Substitutions in a minibinder against a Panacea domain-containing protein

The target was a Panacea domain-containing protein from Paracoccaceae.

Target sequence: MIQFRFNPVKAAQAVHQMLVWADGTLDFHTLLKAVYFADREMLNKHARPIFGATYRAMNYGPVPLQVYEMLKAEPYWLSEIGADEYPWVRQGSRVSVIRGDNRNPETDHLARIELELLESALNKSRGMTFDQRTRETHGMDWVQGTQRYDERMAYEDMIAPDHPLREELIEDLEAMGPRIVL

Starting binder sequence: SIPETVAILERAERGSAEAIEELGEWLRRDNSADVQRQLARAAREGDEEELRNVLSHVRRQLKVMAL

Structure prediction before any mutation:
Amino acid sequence: MIQFRFNPVKAAQAVHQMLVWADGTLDFHTLLKAVYFADREMLNKHARPIFGATYRAMNYGPVPLQVYEMLKAEPYWLSEIGADEYPWVRQGSRVSVIRGDNRNPETDHLARIELELLESALNKSRGMTFDQRTRETHGMDWVQGTQRYDERMAYEDMIAPDHPLREELIEDLEAMGPRIVL
Amino acid sequence: SIPETVAILERAERGSAEAIEELGEWLRRDNSADVQRQLARAAREGDEEELRNVLSHVRRQLKVMAL
Repeated sequence: MIQFRFNPVKAAQAVHQMLVWADGTLDFHTLLKAVYFADREMLNKHARPIFGATYRAMNYGPVPLQVYEMLKAEPYWLSEIGADEYPWVRQGSRVSVIRGDNRNPETDHLARIELELLESALNKSRGMTFDQRTRETHGMDWVQGTQRYDERMAYEDMIAPDHPLREELIEDLEAMGPRIVL
Repeated sequence: SIPETVAILERAERGSAEAIEELGEWLRRDNSADVQRQLARAAREGDEEELRNVLSHVRRQLKVMAL
């Protein structure tokens, strides 16, 4: 199974930037599905994900677990990103930037193409209803995930079945995924 | 362009320090600053295995992008 090393600093920067693009606030579903859309496109077009998150096939679509934990403001990730607090607060299933942090978030851990894909994916996700995002993300990668006892989605299943380099890409990432800096 | 970047990559694979620097500027488009720093460190320290790993990954990215 393909595995990557999750990059928590990169993920925190991406969430902060997406909140700024959304005028300071987003609900969890919109944000998490935007992350999934961006990661899938990055994997298929650039041979790697953005963050290296672990995806679970939850009831309303794929969930990048470490990003979800960060949205919930779980304290564990603060030490990993070298911060005393997140640049956002959680209220229910919504996150909002802390006043004063809604300007230019740091993005030095994100490539330009990653920012472009995240912005495009966010705009796509925000343009959908909850039900549309759910339907659009119950593809075979999600279906296969629901059949595992831990509901873990496989990155192999996120690569298009007709991808011209599918088998080569799977083989390379199984060997090199943990060694690739994202 | 992808062909221009492949040409830079081929020079970097042959050990050109100039090409490694040129590749670093491209990495900001399709990789993070962390990958750029990894490449620069591997080259500076003479870590040939790590350099090959980074260049091999960049080659795979370019191959996929050319589709």

All structures and effects on binding described here were predicted by computer, and none was measured in a laboratory.

1. The first variant combined L27V, R28E and S32K. In the starting binder, Leu27 had no stable target contact, Arg28 shared a backbone hydrogen bond with target Arg112, and Ser32 lay against target His109 while bonding to the Leu182 backbone. Swapping in these substitutions left the binder weaker in the prediction, so the starting design was kept. Val27 and Glu28 held no steady contacts, Lys32 only grazed target Ala111, and binder Asp34 lost its hydrogen bond to target His109. Lysine may have been too long for this loop position, though its effect was not isolated.

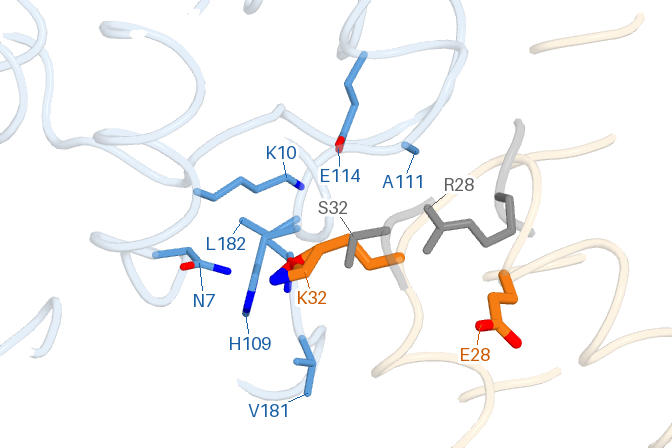
S32K and R28E near target His109, Ala111 and Leu182, with old side chains in gray, new ones in orange and target residues in blue. Throughout, dashed lines are the polar contacts of just the one model drawn; only those that persist from model to model count as bonds in the text.

2. R28Y, V64D and L67D were made together. Binder Arg28 had bonded to the target Arg112 backbone, Val64 on helix 4 had rested against target Lys45, Ala47 and His163, and terminal Leu67 against Pro164 and Leu165. This variant was predicted to be a far weaker binder than the starting design and was dropped. It could not be placed reliably on the target. A plausible cause was the cost of burying charged aspartates where hydrophobic side chains had been.

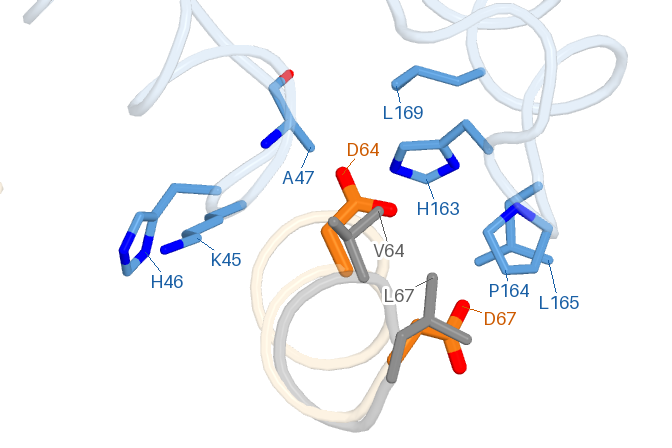
V64D and L67D laid onto the earlier design's pose, with target Lys45, Ala47, His163, Pro164 and Leu165.

3. Q61L changed a single residue on binder helix 4, where Gln61 had hydrogen-bonded to the backbone of target His46. Were the binder to take on Q61L, the computed result would be a large loss of binding, so glutamine stayed. No trustworthy binding arrangement emerged. Leucine's side chain cannot form hydrogen bonds, and its branched, nonpolar bulk may have fitted poorly beside the polar target backbone.

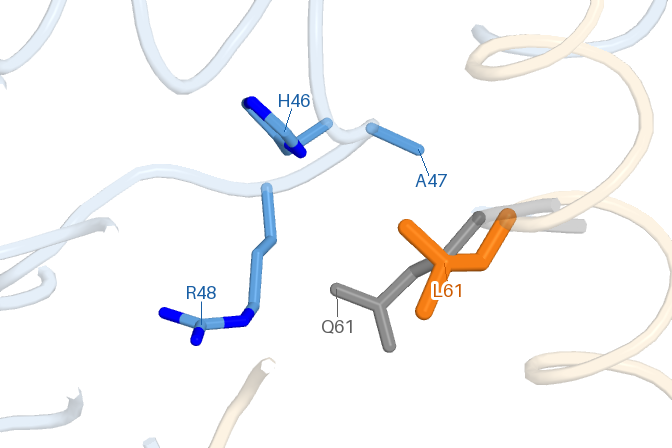
Q61L with target His46, Ala47 and Arg48.

4. This variant carried R37Q, N53A and R60L. Binder Arg37 on helix 3 had brushed target His109; on helix 4, Asn53 had lain against target Met176 and Arg60 had formed a salt bridge with Asp172. Binding-wise, the variant was predicted to be improved, and it became the best design so far, with all three substitutions carried forward. Gln37 had no stable contact, Ala53 still met Met176, and Leu60 settled among target Ala47, Glu168, Leu169 and Asp172. Binder Gln38 also gained packing with target Ile180, Val64 reached Leu169, and Glu50 paired with Arg179. Nonpolar packing at position 60 may have outweighed the lost salt bridge, but no substitution could be credited alone.

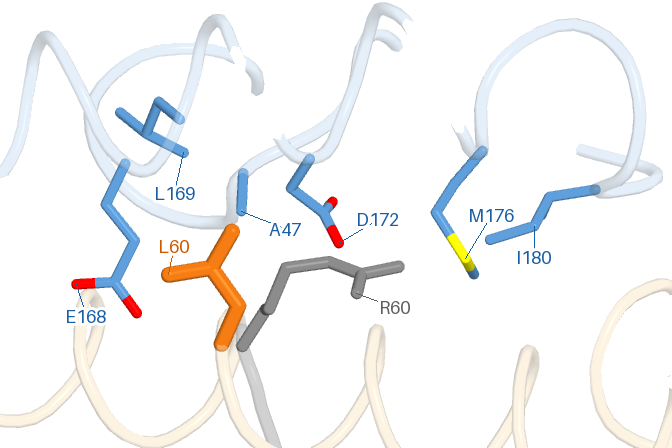
R60L with target Ala47, Glu168, Leu169 and Asp172.

5. Q38L, V54A and L60F came next. Binder Gln38 had hydrogen-bonded to the backbones of target Arg179 and Val181 and contacted Ile180, Val54 had no steady partner, and Leu60 occupied the patch around target Leu169. The set likely made the binder much looser than the best design so far, according to the model, and was discarded. Leu38 only skimmed target Met176, Arg179 and Ile180, Ala54 grazed Met176, and Phe60 added Leu165 to the existing contacts. Binder Asn31, Ser32 and Asp34 lost hydrogen bonds. Removing the glutamine's backbone bonds, or wedging in a larger ring, could have shifted the binder.

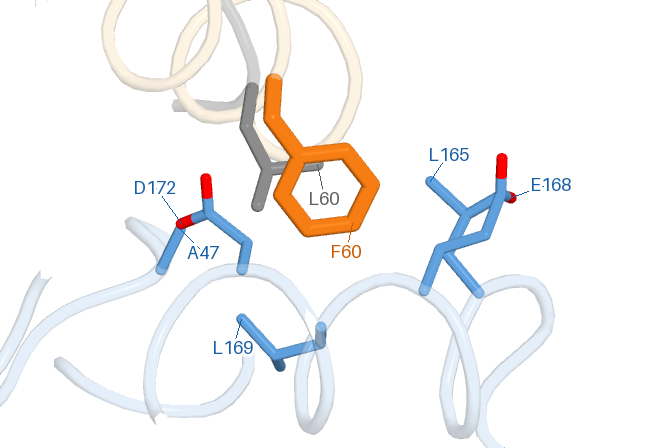
L60F with target Ala47, Leu165, Glu168, Leu169 and Asp172.

6. A53G removed the methyl group with which binder Ala53 had contacted target Met176. Swapping in glycine left an about equally good binder in the prediction, and alanine was retained. Gly53 scarcely reached Met176, and other contacts lapsed, including the salt bridge from binder Glu50 to target Arg179. Neither the methyl nor that bridge appeared to contribute much.

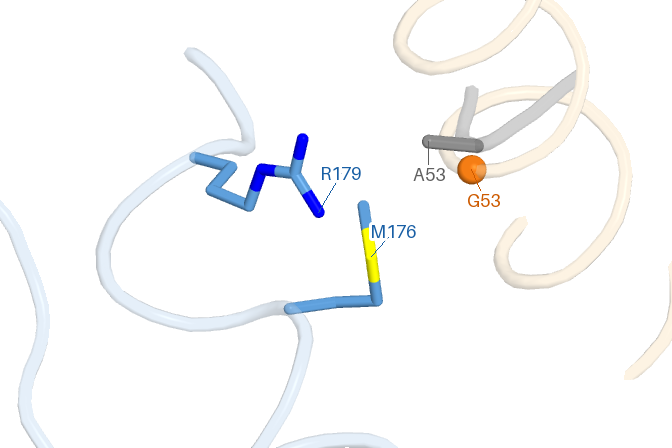
A53G with target Met176 and Arg179.

7. L67A shortened the binder's terminal leucine, which had leaned on target Pro164 and Leu165. The L67A variant was essentially no different from the best design so far in predicted binding and was not adopted. Ala67 kept only the Leu165 contact, and binder Ser32, Asp34 and Val64 also shed contacts. Chain ends are often mobile, which might explain why the extra packing was worth little.

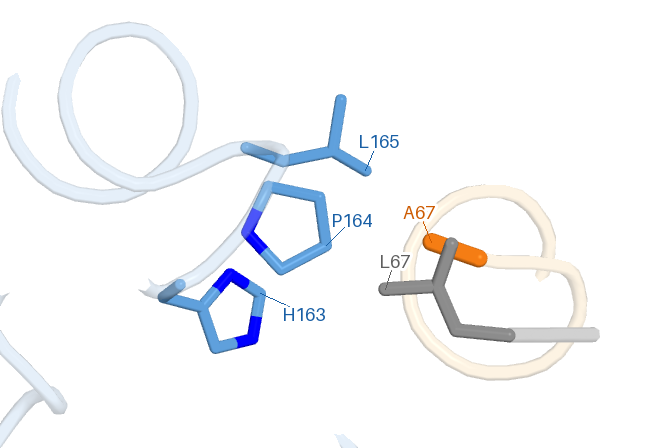
L67A with target His163, Pro164 and Leu165.

8. Q38M, Q61F and K63M replaced three polar binder residues. Gln38 had bonded to the backbones of target Arg179 and Val181, Gln61 to that of His46, and Lys63 had lain along Leu165 while pairing with Glu168. Were the binder to take on this set, the expected result would be a large loss of binding, and it was rejected. Met38, Phe61 and Met63 touched target Arg179, His46 and Leu165, respectively, but the polar links were gone, as were others from binder Asp30, Asn31 and Ser32. Nonpolar contact seemed a poor replacement at these sites taken together.

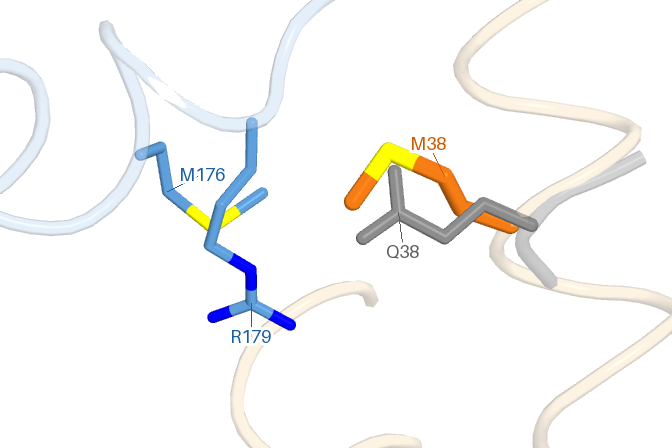
Q38M with target Met176 and Arg179, the old binder laid onto the new pose.

9. A53L enlarged binder Ala53 on helix 4, whose partner had been target Met176. In terms of modelled binding, the variant was greatly improved, and it became the best design so far. Leu53 spanned target Met176, Arg179 and Ile180, while binder Leu60 gained contact with target Leu173. Some contacts lapsed, including binder Glu50's salt bridge and Ser32's hydrogen bond. Leucine probably covered a largely hydrophobic surface that asparagine, alanine and glycine had left partly exposed.

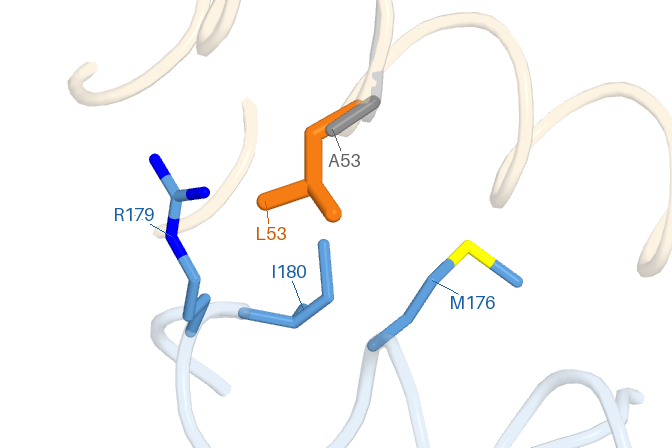
A53L with target Met176, Arg179 and Ile180.

10. S56A removed the hydroxyl of binder Ser56, a helix 4 residue in marginal contact with target Met176. The prediction was that S56A likely made the binder looser than the best design so far, so serine stayed. Ala56 was just as marginal. Elsewhere, binder Asn31, Asp34 and Gln38 lost hydrogen bonds while Asp30 and Ser32 gained them. The contacts at position 56 did not explain the result.

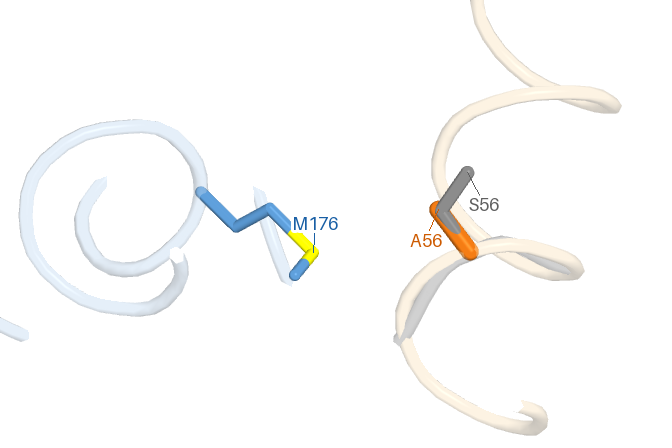
S56A with target Met176.

11. E49Y, Q61I and V64L all fell on binder helix 4. Glu49 had formed a salt bridge with target Arg179, Gln61 had bonded to the His46 backbone, and Val64 had sat against Lys45, His163 and Leu169. Swapping in the three left a far weaker predicted binder, and none was kept. Tyr49 only brushed Arg179, Ile61 had no stable partner, and Leu64 contacted target Lys45, His46, Ala47 and Leu165. Binder Glu50 and His57 gained polar contacts, but Asp34 and Gln38 lost hydrogen bonds. A bulky hydrophobic residue at 61 was again a suspect, although Leu64 might also have displaced the helix.

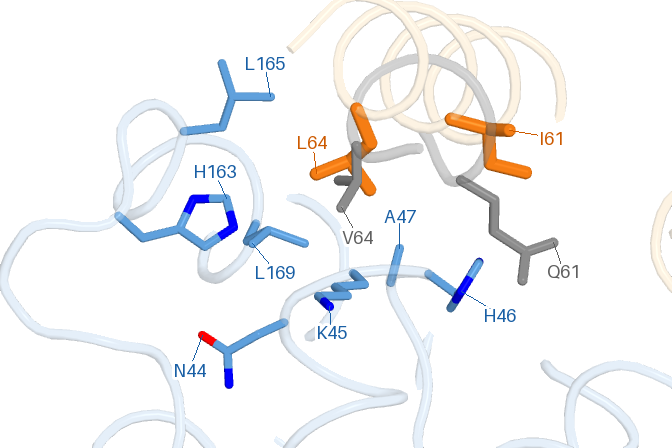
V64L and Q61I with target Lys45, His46, Ala47, His163 and Leu165.

12. H57F exchanged one ring for another on binder helix 4, where His57 had contacted target Ile180. The H57F variant was computed to be a stronger binder than the best design so far and took its place. Phe57 lay against target Arg48 as well as Ile180, while binder Leu60 gained target Met176 and Val64 gained Ala47. The less polar ring probably suited the surface formed by the isoleucine and the arginine's long side chain, extending the hydrophobic strip between binder Leu53 and Leu60.

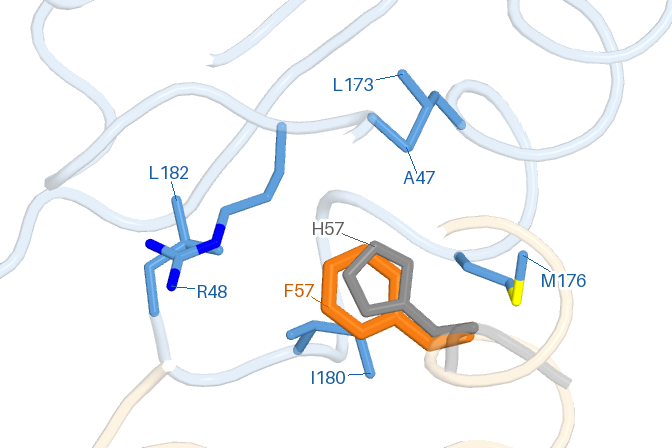
H57F with target Ala47, Arg48, Met176 and Ile180.

13. L27V, E50Y and S56D altered binder residues that had only grazed target Ala111, Arg179 and Met176, respectively. Were the binder to take them on, the modelled result would be a loss of binding, so they were set aside. Val27 had no steady contact, Tyr50 hydrogen-bonded to the Arg179 backbone, and Asp56 stayed at the edge of Met176. Binder Phe57 and Val64 gained contacts while Asp30 and Asp34 lost some. Aspartate may have been unfavorable as a poor helix former carrying charge beside a nonpolar patch, but it was not tested alone.

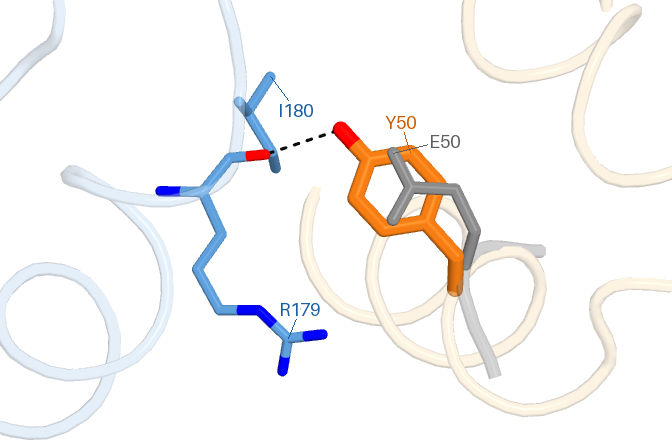
E50Y with target Arg179 and Ile180.

14. L67A was tried again, now alongside Leu53 and Phe57, with binder Leu67 still resting on target Pro164 and Leu165. Binding-wise, the variant was predicted to be about unchanged, and leucine remained. Ala67 again touched only Leu165, and binder Leu60 lost contact with target Glu168. The repeat supported the inference that a large terminal side chain was dispensable.

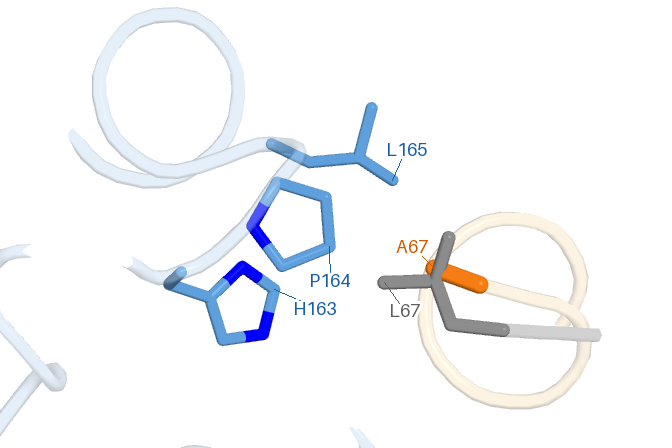
L67A beside target His163, Pro164 and Leu165.

15. N31D placed a negative charge on binder helix 2, where Asn31 had hydrogen-bonded through its backbone to target Arg48. By the prediction, N31D likely made the binder neither tighter nor looser than the best design so far, and it was not carried forward. Asp31 kept the backbone bond and added a salt bridge to Arg48. The cost of stripping water from both charges may have cancelled their attraction.

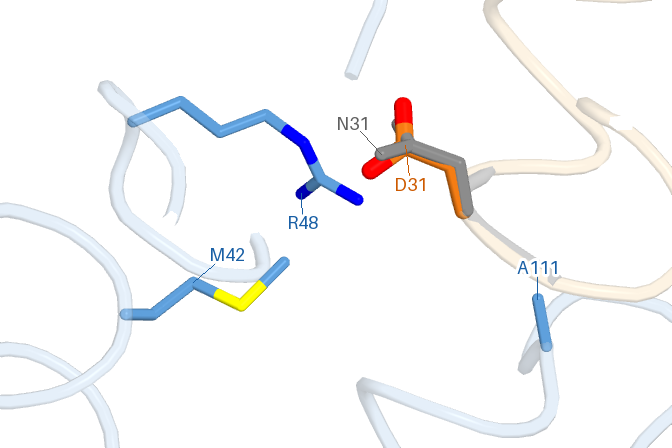
N31D with target Met42, Arg48 and Ala111.

16. S56A, Q61A and L67Q were combined. Binder Ser56 had skimmed target Met176, Gln61 had bonded to the His46 backbone, and Leu67 had contacted Pro164 and Leu165. Swapping these in left a binder predicted to be about equally good, and the best design so far stood. Ala56 and Gln67 kept the same partners, Ala61 lightly touched target His46 and Ala47, and binder Val64 gained His46. The Gln61 hydrogen bond thus seemed dispensable here, suggesting that earlier losses involving this position owed more to nonpolar bulk. Why S56A had been costly alone, in an earlier design, was unclear.

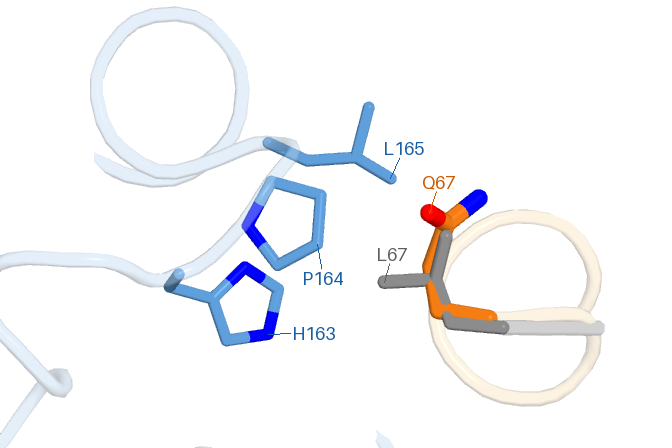
L67Q with target His163, Pro164 and Leu165.

17. R29H changed binder Arg29 on helix 2, which had shared a backbone-to-backbone hydrogen bond with target Arg112. The R29H variant was much the same as the best design so far in computed binding and was not adopted. His29 made the same bond, presumably because it did not depend on the side chain.

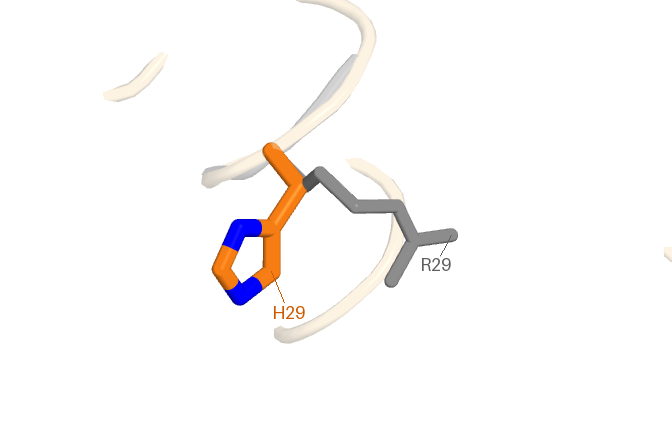
R29H, with no target residue close enough to be drawn.

18. E49K reversed the charge of binder Glu49, which had formed a salt bridge with target Arg179. Were the binder to take on E49K, the predicted result would be no appreciable change in binding, and glutamate was kept. Lys49 had no lasting target contact. The bridge probably lay too exposed to water to contribute much.

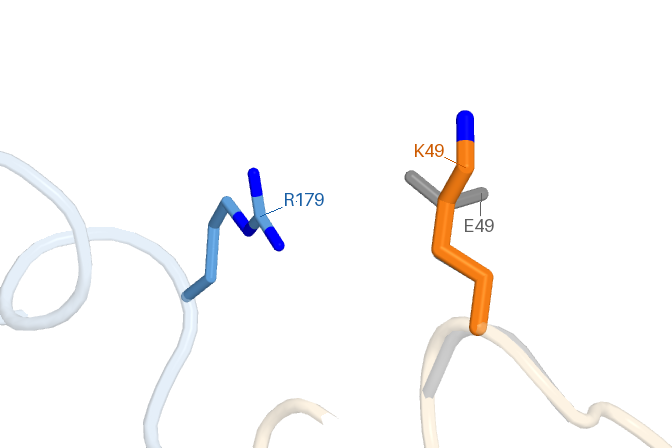
E49K with target Arg179.

The best design overall was variant 12, which differed from the start by R37Q, N53L, H57F and R60L. It was predicted to bind far better than the starting design, and its interface was modelled with confidence.

Final binder sequence: SIPETVAILERAERGSAEAIEELGEWLRRDNSADVQQQLARAAREGDEEELRLVLSFVRLQLKVMAL

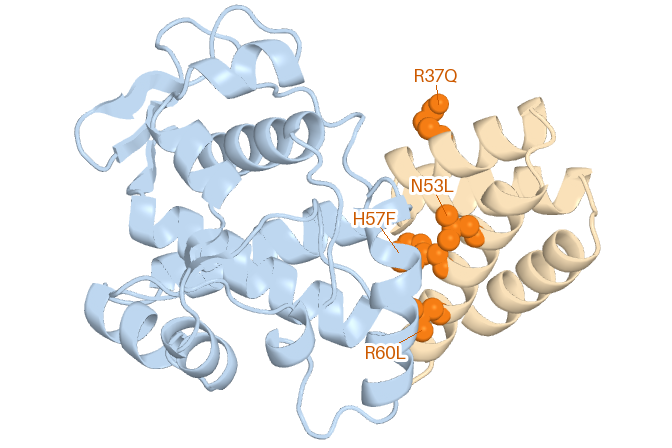
The whole final complex, with the target in pale blue, the binder in pale orange and the side chains that differ from the start as orange spheres.

Against this target, the predictions favored a hydrophobic face on binder helix 4. Leu53 covered target Met176, Arg179 and Ile180, Phe57 met Arg48 and Ile180, Leu60 sat between Ala47 and the helix bearing Leu169 and Leu173, and Val64 contacted Lys45, Ala47, His163 and Leu169. The evidence was clearest for leucine at 53 and phenylalanine at 57, each of which improved predicted binding as a single substitution, whereas Leu60 arrived in a group.

Beside that face, the predictions favored keeping polar contacts: binder Gln38 to the backbones of target Arg179 and Val181, Asp34 to target Asn7 and His109, and the backbone of binder residues 29 to 31 to target Arg112, Ile113 and Arg48. Binder position 61 suited glutamine and tolerated alanine in one combination, and serine was the safest choice at 56.

The predictions disfavored bulky hydrophobic residues at binder position 61. Variants with nonpolar replacements for Gln38, phenylalanine at 60, or aspartate or leucine at 64 also fared much worse, though always with other substitutions present. Adding a salt bridge at 31, removing one at 49, changing the side chain at 29 or shortening it at 67 made little difference to predicted binding.